Minibinder substitutions against a bacterial cupin domain-containing protein

The target, a bacterial cupin domain-containing protein: SDGIEMKYLWDAETFLLRCQPGAIIPPHGHDLTEHLIVVSGDLLIDDMAFAVGDYHTMPPGTRHDNARTRGGCILFVQSRA

The starting design, a 79-residue helical minibinder: MEESEEAIRAKARAMLSAPFLDFDEILELIRGNIRIIVYILKRALKRMKKNGASEQHIEDLEDFIDVLEEEVEEQEEEQ

A model of the two together, with the target as the first chain:
């Protein structure tokens, strides 16, 4: 794989991501609100660091900026209106 | 035992404190009790309030918790 693995939970908009150390999570635009929680590891978004248990949201009409992980991570993500 | 509030909180704490859990283990924990995510969000909310997060960030998370809690209830009813 490309160092990023995804598994859906109860629907197609709710999923877990596993990212290998050093993985870059591709930017994407969306018309939906994106919610995430760091379940394991670390995440960097636009120079902001998120640790285990941290929540982040991106309102509709925003762009998913440069997101990456240093040591690898597991994220819960829901992208919904 | 799986449905008690205390049991769900304990699972959420264990998952977050155990960096050795692999992806499949975390996936099975959440699929076995999807309310775990709600408690993780509630813990994040407490930390944001304690750390002085902006009113907007707190409101965003509170709204998400309310929505997700309703979705979790719907998922439980469909089983």
């Amino acid at each position: 794989s490309d160092g990023i693995e995804m598994k859906y939970l109860w629907d197609a908009e709710t999923f877990l991501l596993r990212c290998q150390p050093g993985a870059i999570i591709p930017p994407h635009g969306h018309d939906l609100t994106e919610h995430l929680i760091v379940v394991s590891g670390d995440l960097l978004i636009d120079d902001m660091a998120f640790a285990v248990g941290d929540y982040h949201t991106m309102p509709p009409g925003t762009r998913h900026d440069n997101a990456r992980t240093r040591g690898g991570c597991i994220l819960f993500v829901q992208s919904r209106a | 035992m799986e449905e008690s509030e205390e049991a769900i909180r304990a699972k959420a704490r264990a998952m977050l404190s155990a960096p050795f859990l692999d992806f499949d283990e975390i996936l099975e924990l959440i699929r076995g009790n999807i309310r775990i995510i709600v408690y993780i969000l509630k813990r994040a909310l407490k930390r944001m309030k304690k750390n002085g997060a902006s009113e907007q960030h707190i409101e965003d998370l509170e709204d998400f918790i309310d929505v997700l809690e309703e979705e979790v209830e719907e998922q439980e009813e469909e089983q």

The site lies mostly on the target's β-strands. Target Leu9, Trp10, Leu16, Ile37, Val39, Tyr55, Ile74 and Phe76 offer hydrophobic surface, while target Lys7, Asp11, Arg18, Asp54, Gln78 and Arg80 offer polar partners. The binder meets them with four helices. Below, residues belong to the binder unless I mark them as the target's.

All structures and binding changes here are computed predictions, not measurements. Each variant is made from and compared with the working design, the best one so far.

1. Phe23→Ile + Phe64→Leu. Phe23, on helix 2, spreads across a patch around target Lys7, Leu16 and Arg18; Phe64, on helix 4, meets target His35, Tyr55 and Gln78. The pair is predicted to improve binding, and this becomes the working design. Ile23 keeps target Lys7, Leu16 and Arg18, Leu64 keeps target His35 and Gln78, and Asp24 gains a salt bridge to target Lys7. Smaller side chains may let the helices settle differently, though neither can be credited alone.

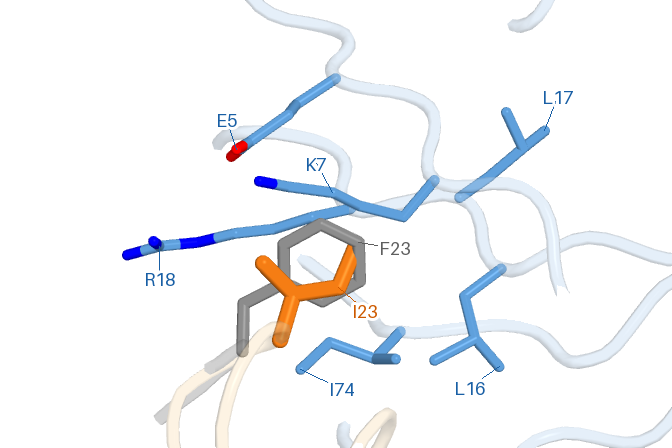
Phe23→Ile beside target Lys7, Leu16 and Arg18, with the old side chain gray, the new one orange and target residues blue. Throughout, dashed lines are the polar contacts of just the one model drawn; the discussion ignores those that don't recur across predictions.

2. Arg47→Lys + Leu64→Phe. Arg47, on helix 3, hydrogen-bonds to the backbone of target Gly53 and pairs with target Asp54; Leu64 rests on target His35 and Gln78. Predicted binding is impaired. Lys47 keeps the salt bridge but loses the backbone bond. Phe64 adds target Tyr55 and Phe76, yet Asp60 and Leu61 lose hydrogen bonds to the target. Charge alone may not replace arginine's branched head group, or the ring may displace helix 4.

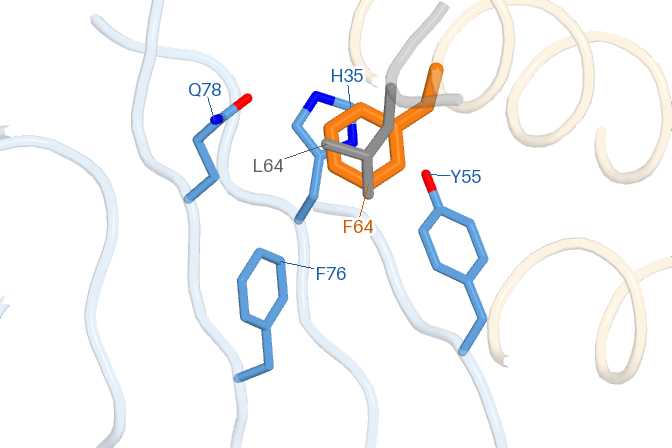
Leu64→Phe among target His35, Tyr55, Phe76 and Gln78.

3. Leu41→Trp + Ala44→Tyr. Both sit on helix 3, Leu41 against target Ile37 and Ala44 just grazing target Ile37, Gly53 and Tyr55. Here's my read: probably a large loss in predicted affinity. The binder can no longer be placed reliably, so there are no new contacts to interpret. I suspect there is too little room for two large rings.

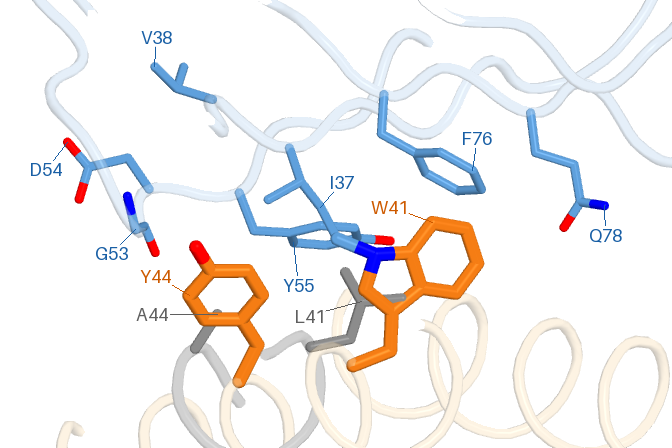
Leu41→Trp + Ala44→Tyr with target Ile37, Gly53, Tyr55 and Phe76.

4. Arg31→Asp + Leu68→Gln. Arg31, on helix 2, bonds to the backbone of target Tyr8; Leu68, on helix 4, lies against target Trp10 and Phe76. For this variant, modelled binding deteriorates sharply. Asp31 only brushes target Leu9, Gln68 trades its packing for a hydrogen bond to target Gln78, and Arg47 loses its backbone bond. Aspartate lacks arginine's reach and donor groups, and the new polar contact apparently cannot cover the losses.

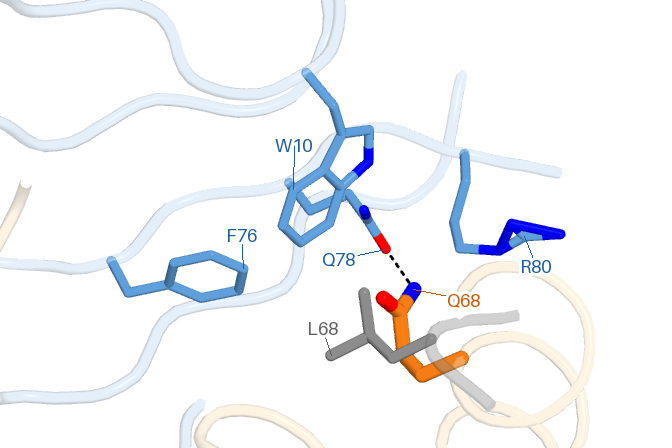
Leu68→Gln near target Trp10, Phe76 and Gln78.

5. Asp60→Gly + Leu61→Ala + Glu71→Gln. Along helix 4, Asp60 bonds to target Thr57, Leu61 contacts target Tyr55, and Glu71 touches target Trp10 close to the like-charged target Asp11. The combination is predicted to improve binding, and all three are carried forward. Gly60 and Ala61 both bond to target Tyr55 through their backbones, Leu41 now reaches that ring, and Gln71 bonds to target Trp10. A closer fit around the tyrosine and relief of charge repulsion could both contribute.

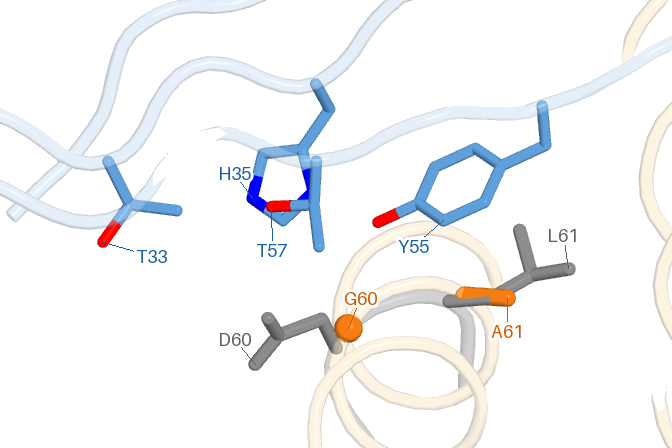
Asp60→Gly + Leu61→Ala beside target His35, Tyr55 and Thr57.

6. Ile30→Val + Arg47→Val. Ile30, on helix 2, leans on target Leu9, while Arg47 holds target Gly53 and Asp54. Computed binding is impaired. Val30 still meets target Leu9, but Val47 has no lasting partner. Losing arginine's polar contacts is the likelier cause, since a short hydrocarbon can replace neither.

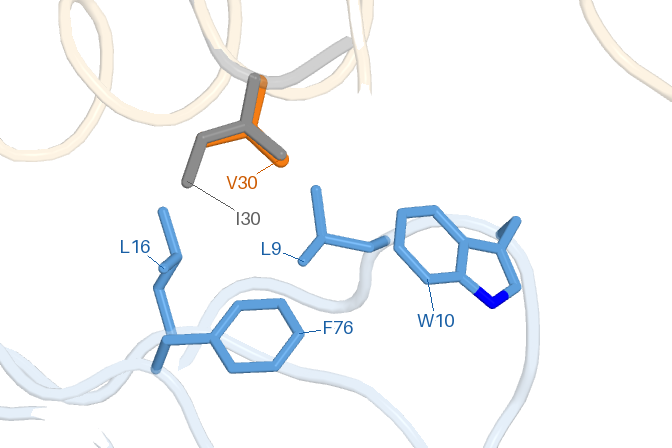
Ile30→Val with target Leu9, Trp10, Leu16 and Phe76.

7. His57→Leu + Gly60→Tyr. His57, on helix 4, bonds to target His56 and touches target Thr57; Gly60's backbone bonds to target Tyr55. My read is that predicted affinity shows no real difference, so the working design stays. Leu57 shifts to target Tyr55, and Tyr60 covers target Thr33, His35, Thr57 and Pro59. Added packing may roughly repay the lost hydrogen bonds.

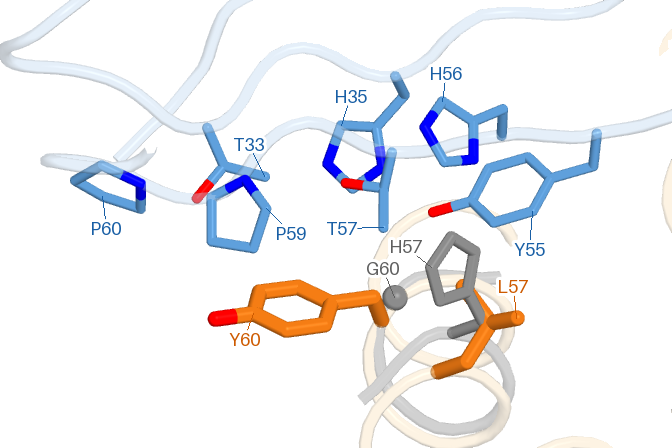
His57→Leu + Gly60→Tyr around target His35, Tyr55, His56, Thr57 and Pro59.

8. Leu27→Ala + Ile30→Leu + His57→Gln. Leu27, on helix 2, contacts target Lys7, Leu9 and Leu16; Ile30 meets target Leu9; His57 meets target His56 and Thr57. For this variant, binding is expected to improve, and all three join the working design. Gln57 keeps the bond to target His56 and adds one to the backbone of target Thr57, while Gln71 gains a bond to target Asp11. Ala27 and Leu30 pack less than their predecessors, so the benefit may come from better polar pairing.

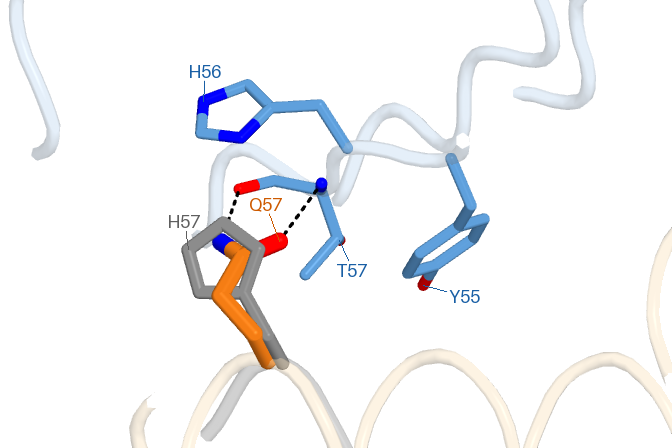
His57→Gln next to target Tyr55, His56 and Thr57.

9. Leu30→His + Arg47→Leu. Leu30 skims target Leu9, Trp10, Leu16 and Phe76; Arg47 engages target Gly53 and Asp54. The pair is predicted to impair binding severely. His30 only grazes target Leu9 and Trp10, and Leu47 makes no stable contact. Putting a polar ring beside a hydrophobic patch probably compounds the loss of arginine.

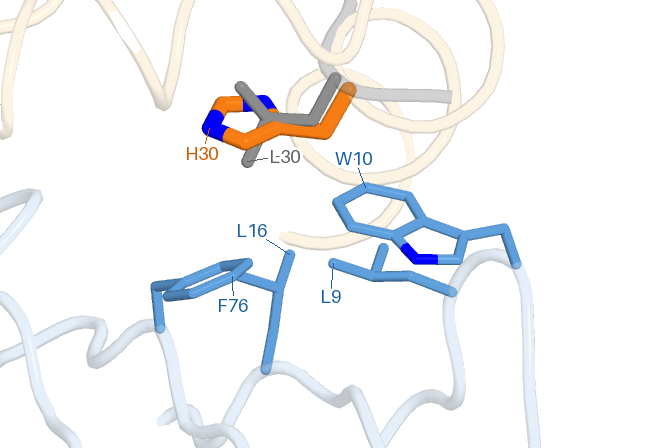
Leu30→His facing target Leu9, Trp10, Leu16 and Phe76.

10. Ile34→Asp + Arg47→Gln + Leu68→Ala. Ile34, on helix 3, rests on target Trp10; Arg47 holds target Gly53 and Asp54; Leu68 lightly touches target Trp10, Phe76 and Gln78. Modelled binding is greatly impaired. Asp34 stays against the tryptophan, Gln47 and Ala68 find no consistent partners, and Gln71 loses its hydrogen bonds to the target. A carboxylate on an aromatic surface is plausibly costly, but the three effects cannot be separated.

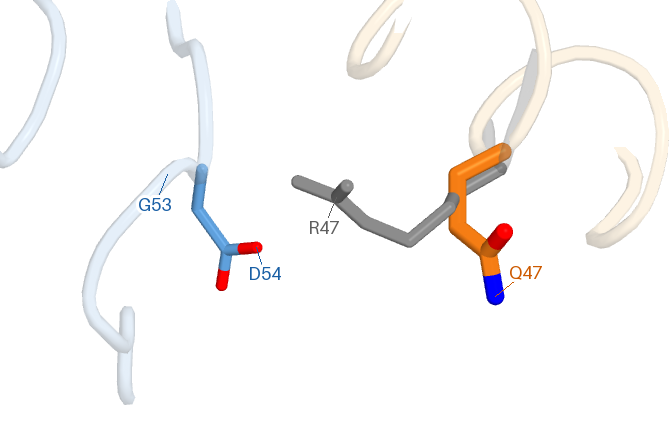
Arg47→Gln with target Gly53 and Asp54.

11. Met48→Leu + Val67→Thr. Met48, on helix 3, touches target Tyr55; Val67, on helix 4, touches target Arg80. Here I read no real difference in computed affinity, and neither is kept. Both replacements retain their partners, as one might expect from similarly sized side chains.

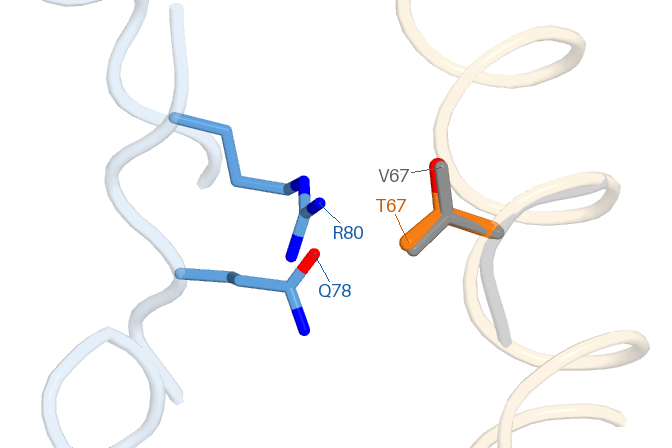
Val67→Thr beside target Gln78 and Arg80.

12. Ala44→Thr + Ala61→Tyr. Ala44 grazes target Gly53 and Tyr55; Ala61 sits against that tyrosine and bonds to it through the backbone. For this variant, predicted binding deteriorates badly. Thr44 bonds to the backbone of target Gly53, but Arg47 loses its own bond there. Tyr61 still touches target Tyr55 without the hydrogen bond, and Leu41 leaves that ring. Crowding at either alanine position could explain this.

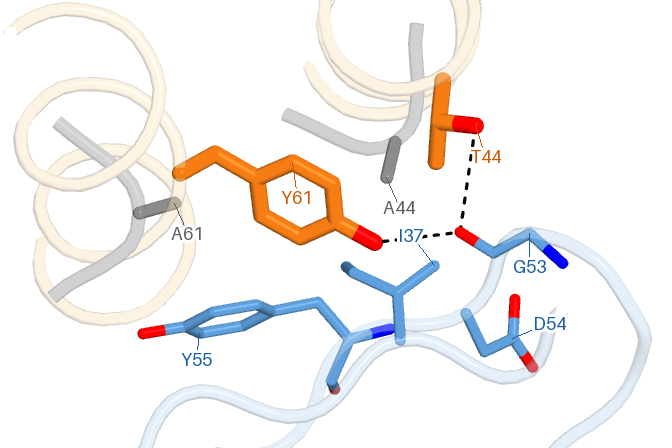
Ala44→Thr + Ala61→Tyr among target Ile37, Gly53, Asp54 and Tyr55.

13. Ile23→Trp + Gln56→Tyr + Gly60→Tyr. Ile23 contacts target Lys7, Leu16 and Arg18; Gln56, on helix 4, meets target Pro59; Gly60 bonds to target Tyr55. The trio probably makes no difference to modelled binding and is not carried forward. All three rings cover more of the target, but Gly60's bond goes and Ala27 leaves target Lys7. Extra surface at these positions seems to buy little.

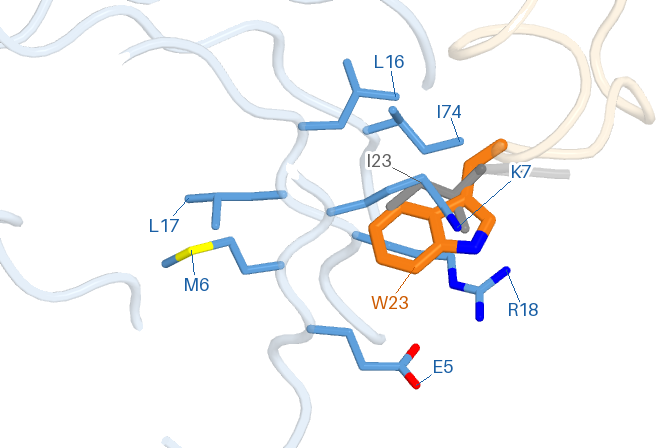
Ile23→Trp over target Glu5, Lys7, Leu16, Arg18 and Ile74.

14. Ile23→Asp + Val67→Glu. Ile23 lies on target Lys7, Leu16 and Arg18, and Val67 on target Arg80. Predicted binding is preserved, leaving the working design as it is. Asp23 forms a salt bridge with target Arg18, and Glu67 with target Arg80. The cost of shedding water, plus Asp23's closeness to target Glu5, may cancel the attraction.

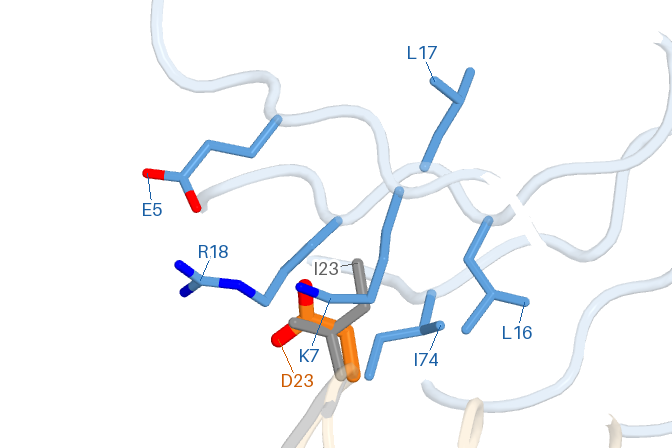
Ile23→Asp near target Glu5, Lys7 and Arg18.

15. Leu16→Val + Ile37→Val + Ala44→Leu. Binder Leu16, on helix 1, contacts target Val39 and Val52; binder Ile37, on helix 3, contacts target Ile37 and Phe76; Ala44 skims target Gly53 and Tyr55. My read: a large predicted loss in affinity. Both valines give up packing, while Leu44 presses on target Gly53 and Tyr55 and Arg47 loses its salt bridge. The leucine may prop helix 3 away just as the valines thin the hydrophobic contact.

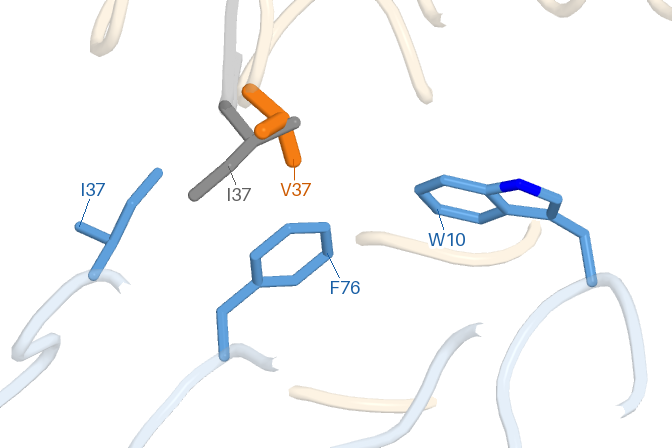
Binder Ile37→Val with target Trp10, Ile37 and Phe76.

16. Leu21→Trp + Asp22→Tyr + Ile23→Leu. In the loop before helix 2, Leu21 brushes target Ile74 and Asp22 has no regular partner; Ile23 meets target Lys7, Leu16 and Arg18. For this variant, computed binding persists about unchanged, and nothing is kept. Trp21's backbone bonds to target Arg18 and Leu23 reaches further, but Ile26 loses target Leu16, Val39 and Ile74. Contact appears merely redistributed.

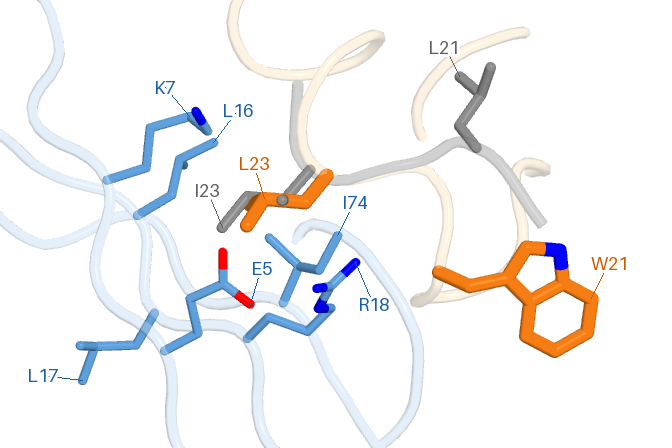
Leu21→Trp + Ile23→Leu beside target Lys7, Leu16, Arg18 and Ile74.

17. Gln71→Lys + Glu77→Ala. Gln71 bonds to target Trp10, Asp11 and Gln78; Glu77, further along helix 4, has no lasting target contact. The pair is expected to make no difference to binding, so the working design stands. Lys71 stays on target Trp10 and forms a salt bridge with target Asp11, which may offset the lost hydrogen bonds. Ala77 remains unengaged.

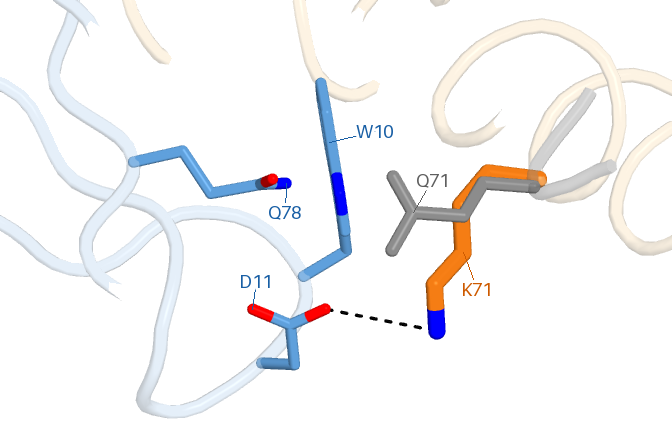
Gln71→Lys with target Trp10, Asp11 and Gln78.

18. Ala61→Tyr + Val67→Ile. Ala61 nestles against target Tyr55, and Val67 against target Arg80. Predicted binding is strongly impaired. Tyr61 keeps its backbone bond to target Tyr55 but loses the packing, while Ile67 adds target Gln78. The contacts hardly explain so large a drop. I suspect Tyr61's bulk, since variant 12 shares it and position 67 tolerates other changes.

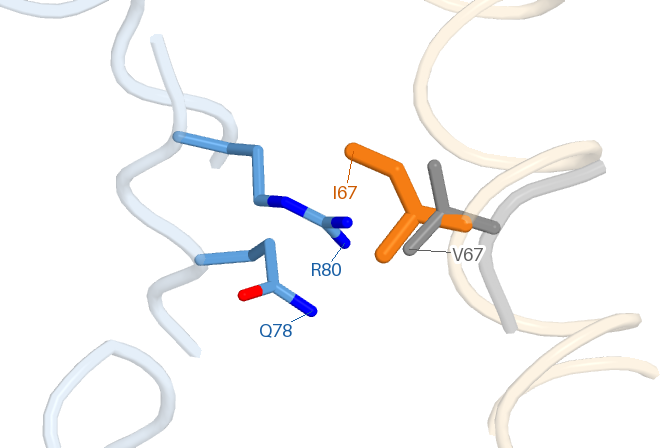
Val67→Ile next to target Gln78 and Arg80.

The best design overall is variant 8, carrying Phe23→Ile + Leu27→Ala + Ile30→Leu + His57→Gln + Asp60→Gly + Leu61→Ala + Phe64→Leu + Glu71→Gln. Its interface is confidently modelled, and it is predicted to bind far better than the start.

Its sequence: MEESEEAIRAKARAMLSAPFLDIDEIAELLRGNIRIIVYILKRALKRMKKNGASEQQIEGAEDLIDVLEEQVEEQEEEQ

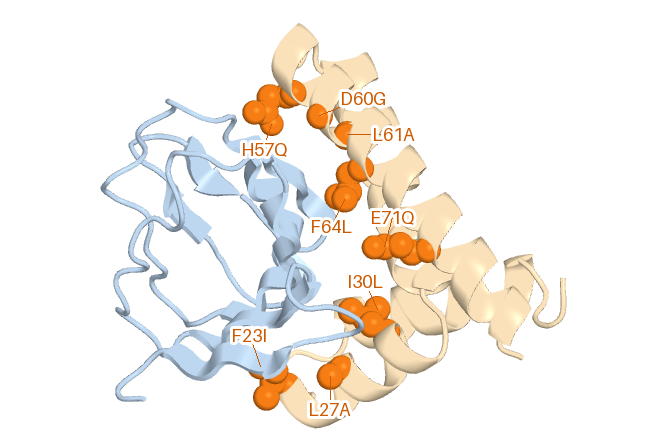
The whole final complex, with the target pale blue, the binder pale orange and side chains that differ from the start as orange spheres.

So what does this target want? Every variant combines substitutions, so lessons about single positions are inferences. The predictions favor a mostly aliphatic binder face: Met15, Leu16 and Ile26 around target Val39, Ile34 on target Trp10, Ile37 and Leu41 over target Ile37, and Leu64 by target His35. They also favor polar groups that reach the target's backbone, namely Arg31 to target Tyr8, Gln57 to target Thr57, and especially Arg47 to target Gly53, with its salt bridge to target Asp54. At position 71, glutamine or lysine suits the neighborhood of target Asp11.

Positions 23, 60 and 67 accept varied side chains, though added rings or salt bridges there bring no predicted gain. The predictions favor alanine at 44 and 61, beside target Tyr55. They argue against enlarging either alanine, replacing Arg47, or, less certainly, putting polar side chains at 30, 34 and 68 around target Trp10.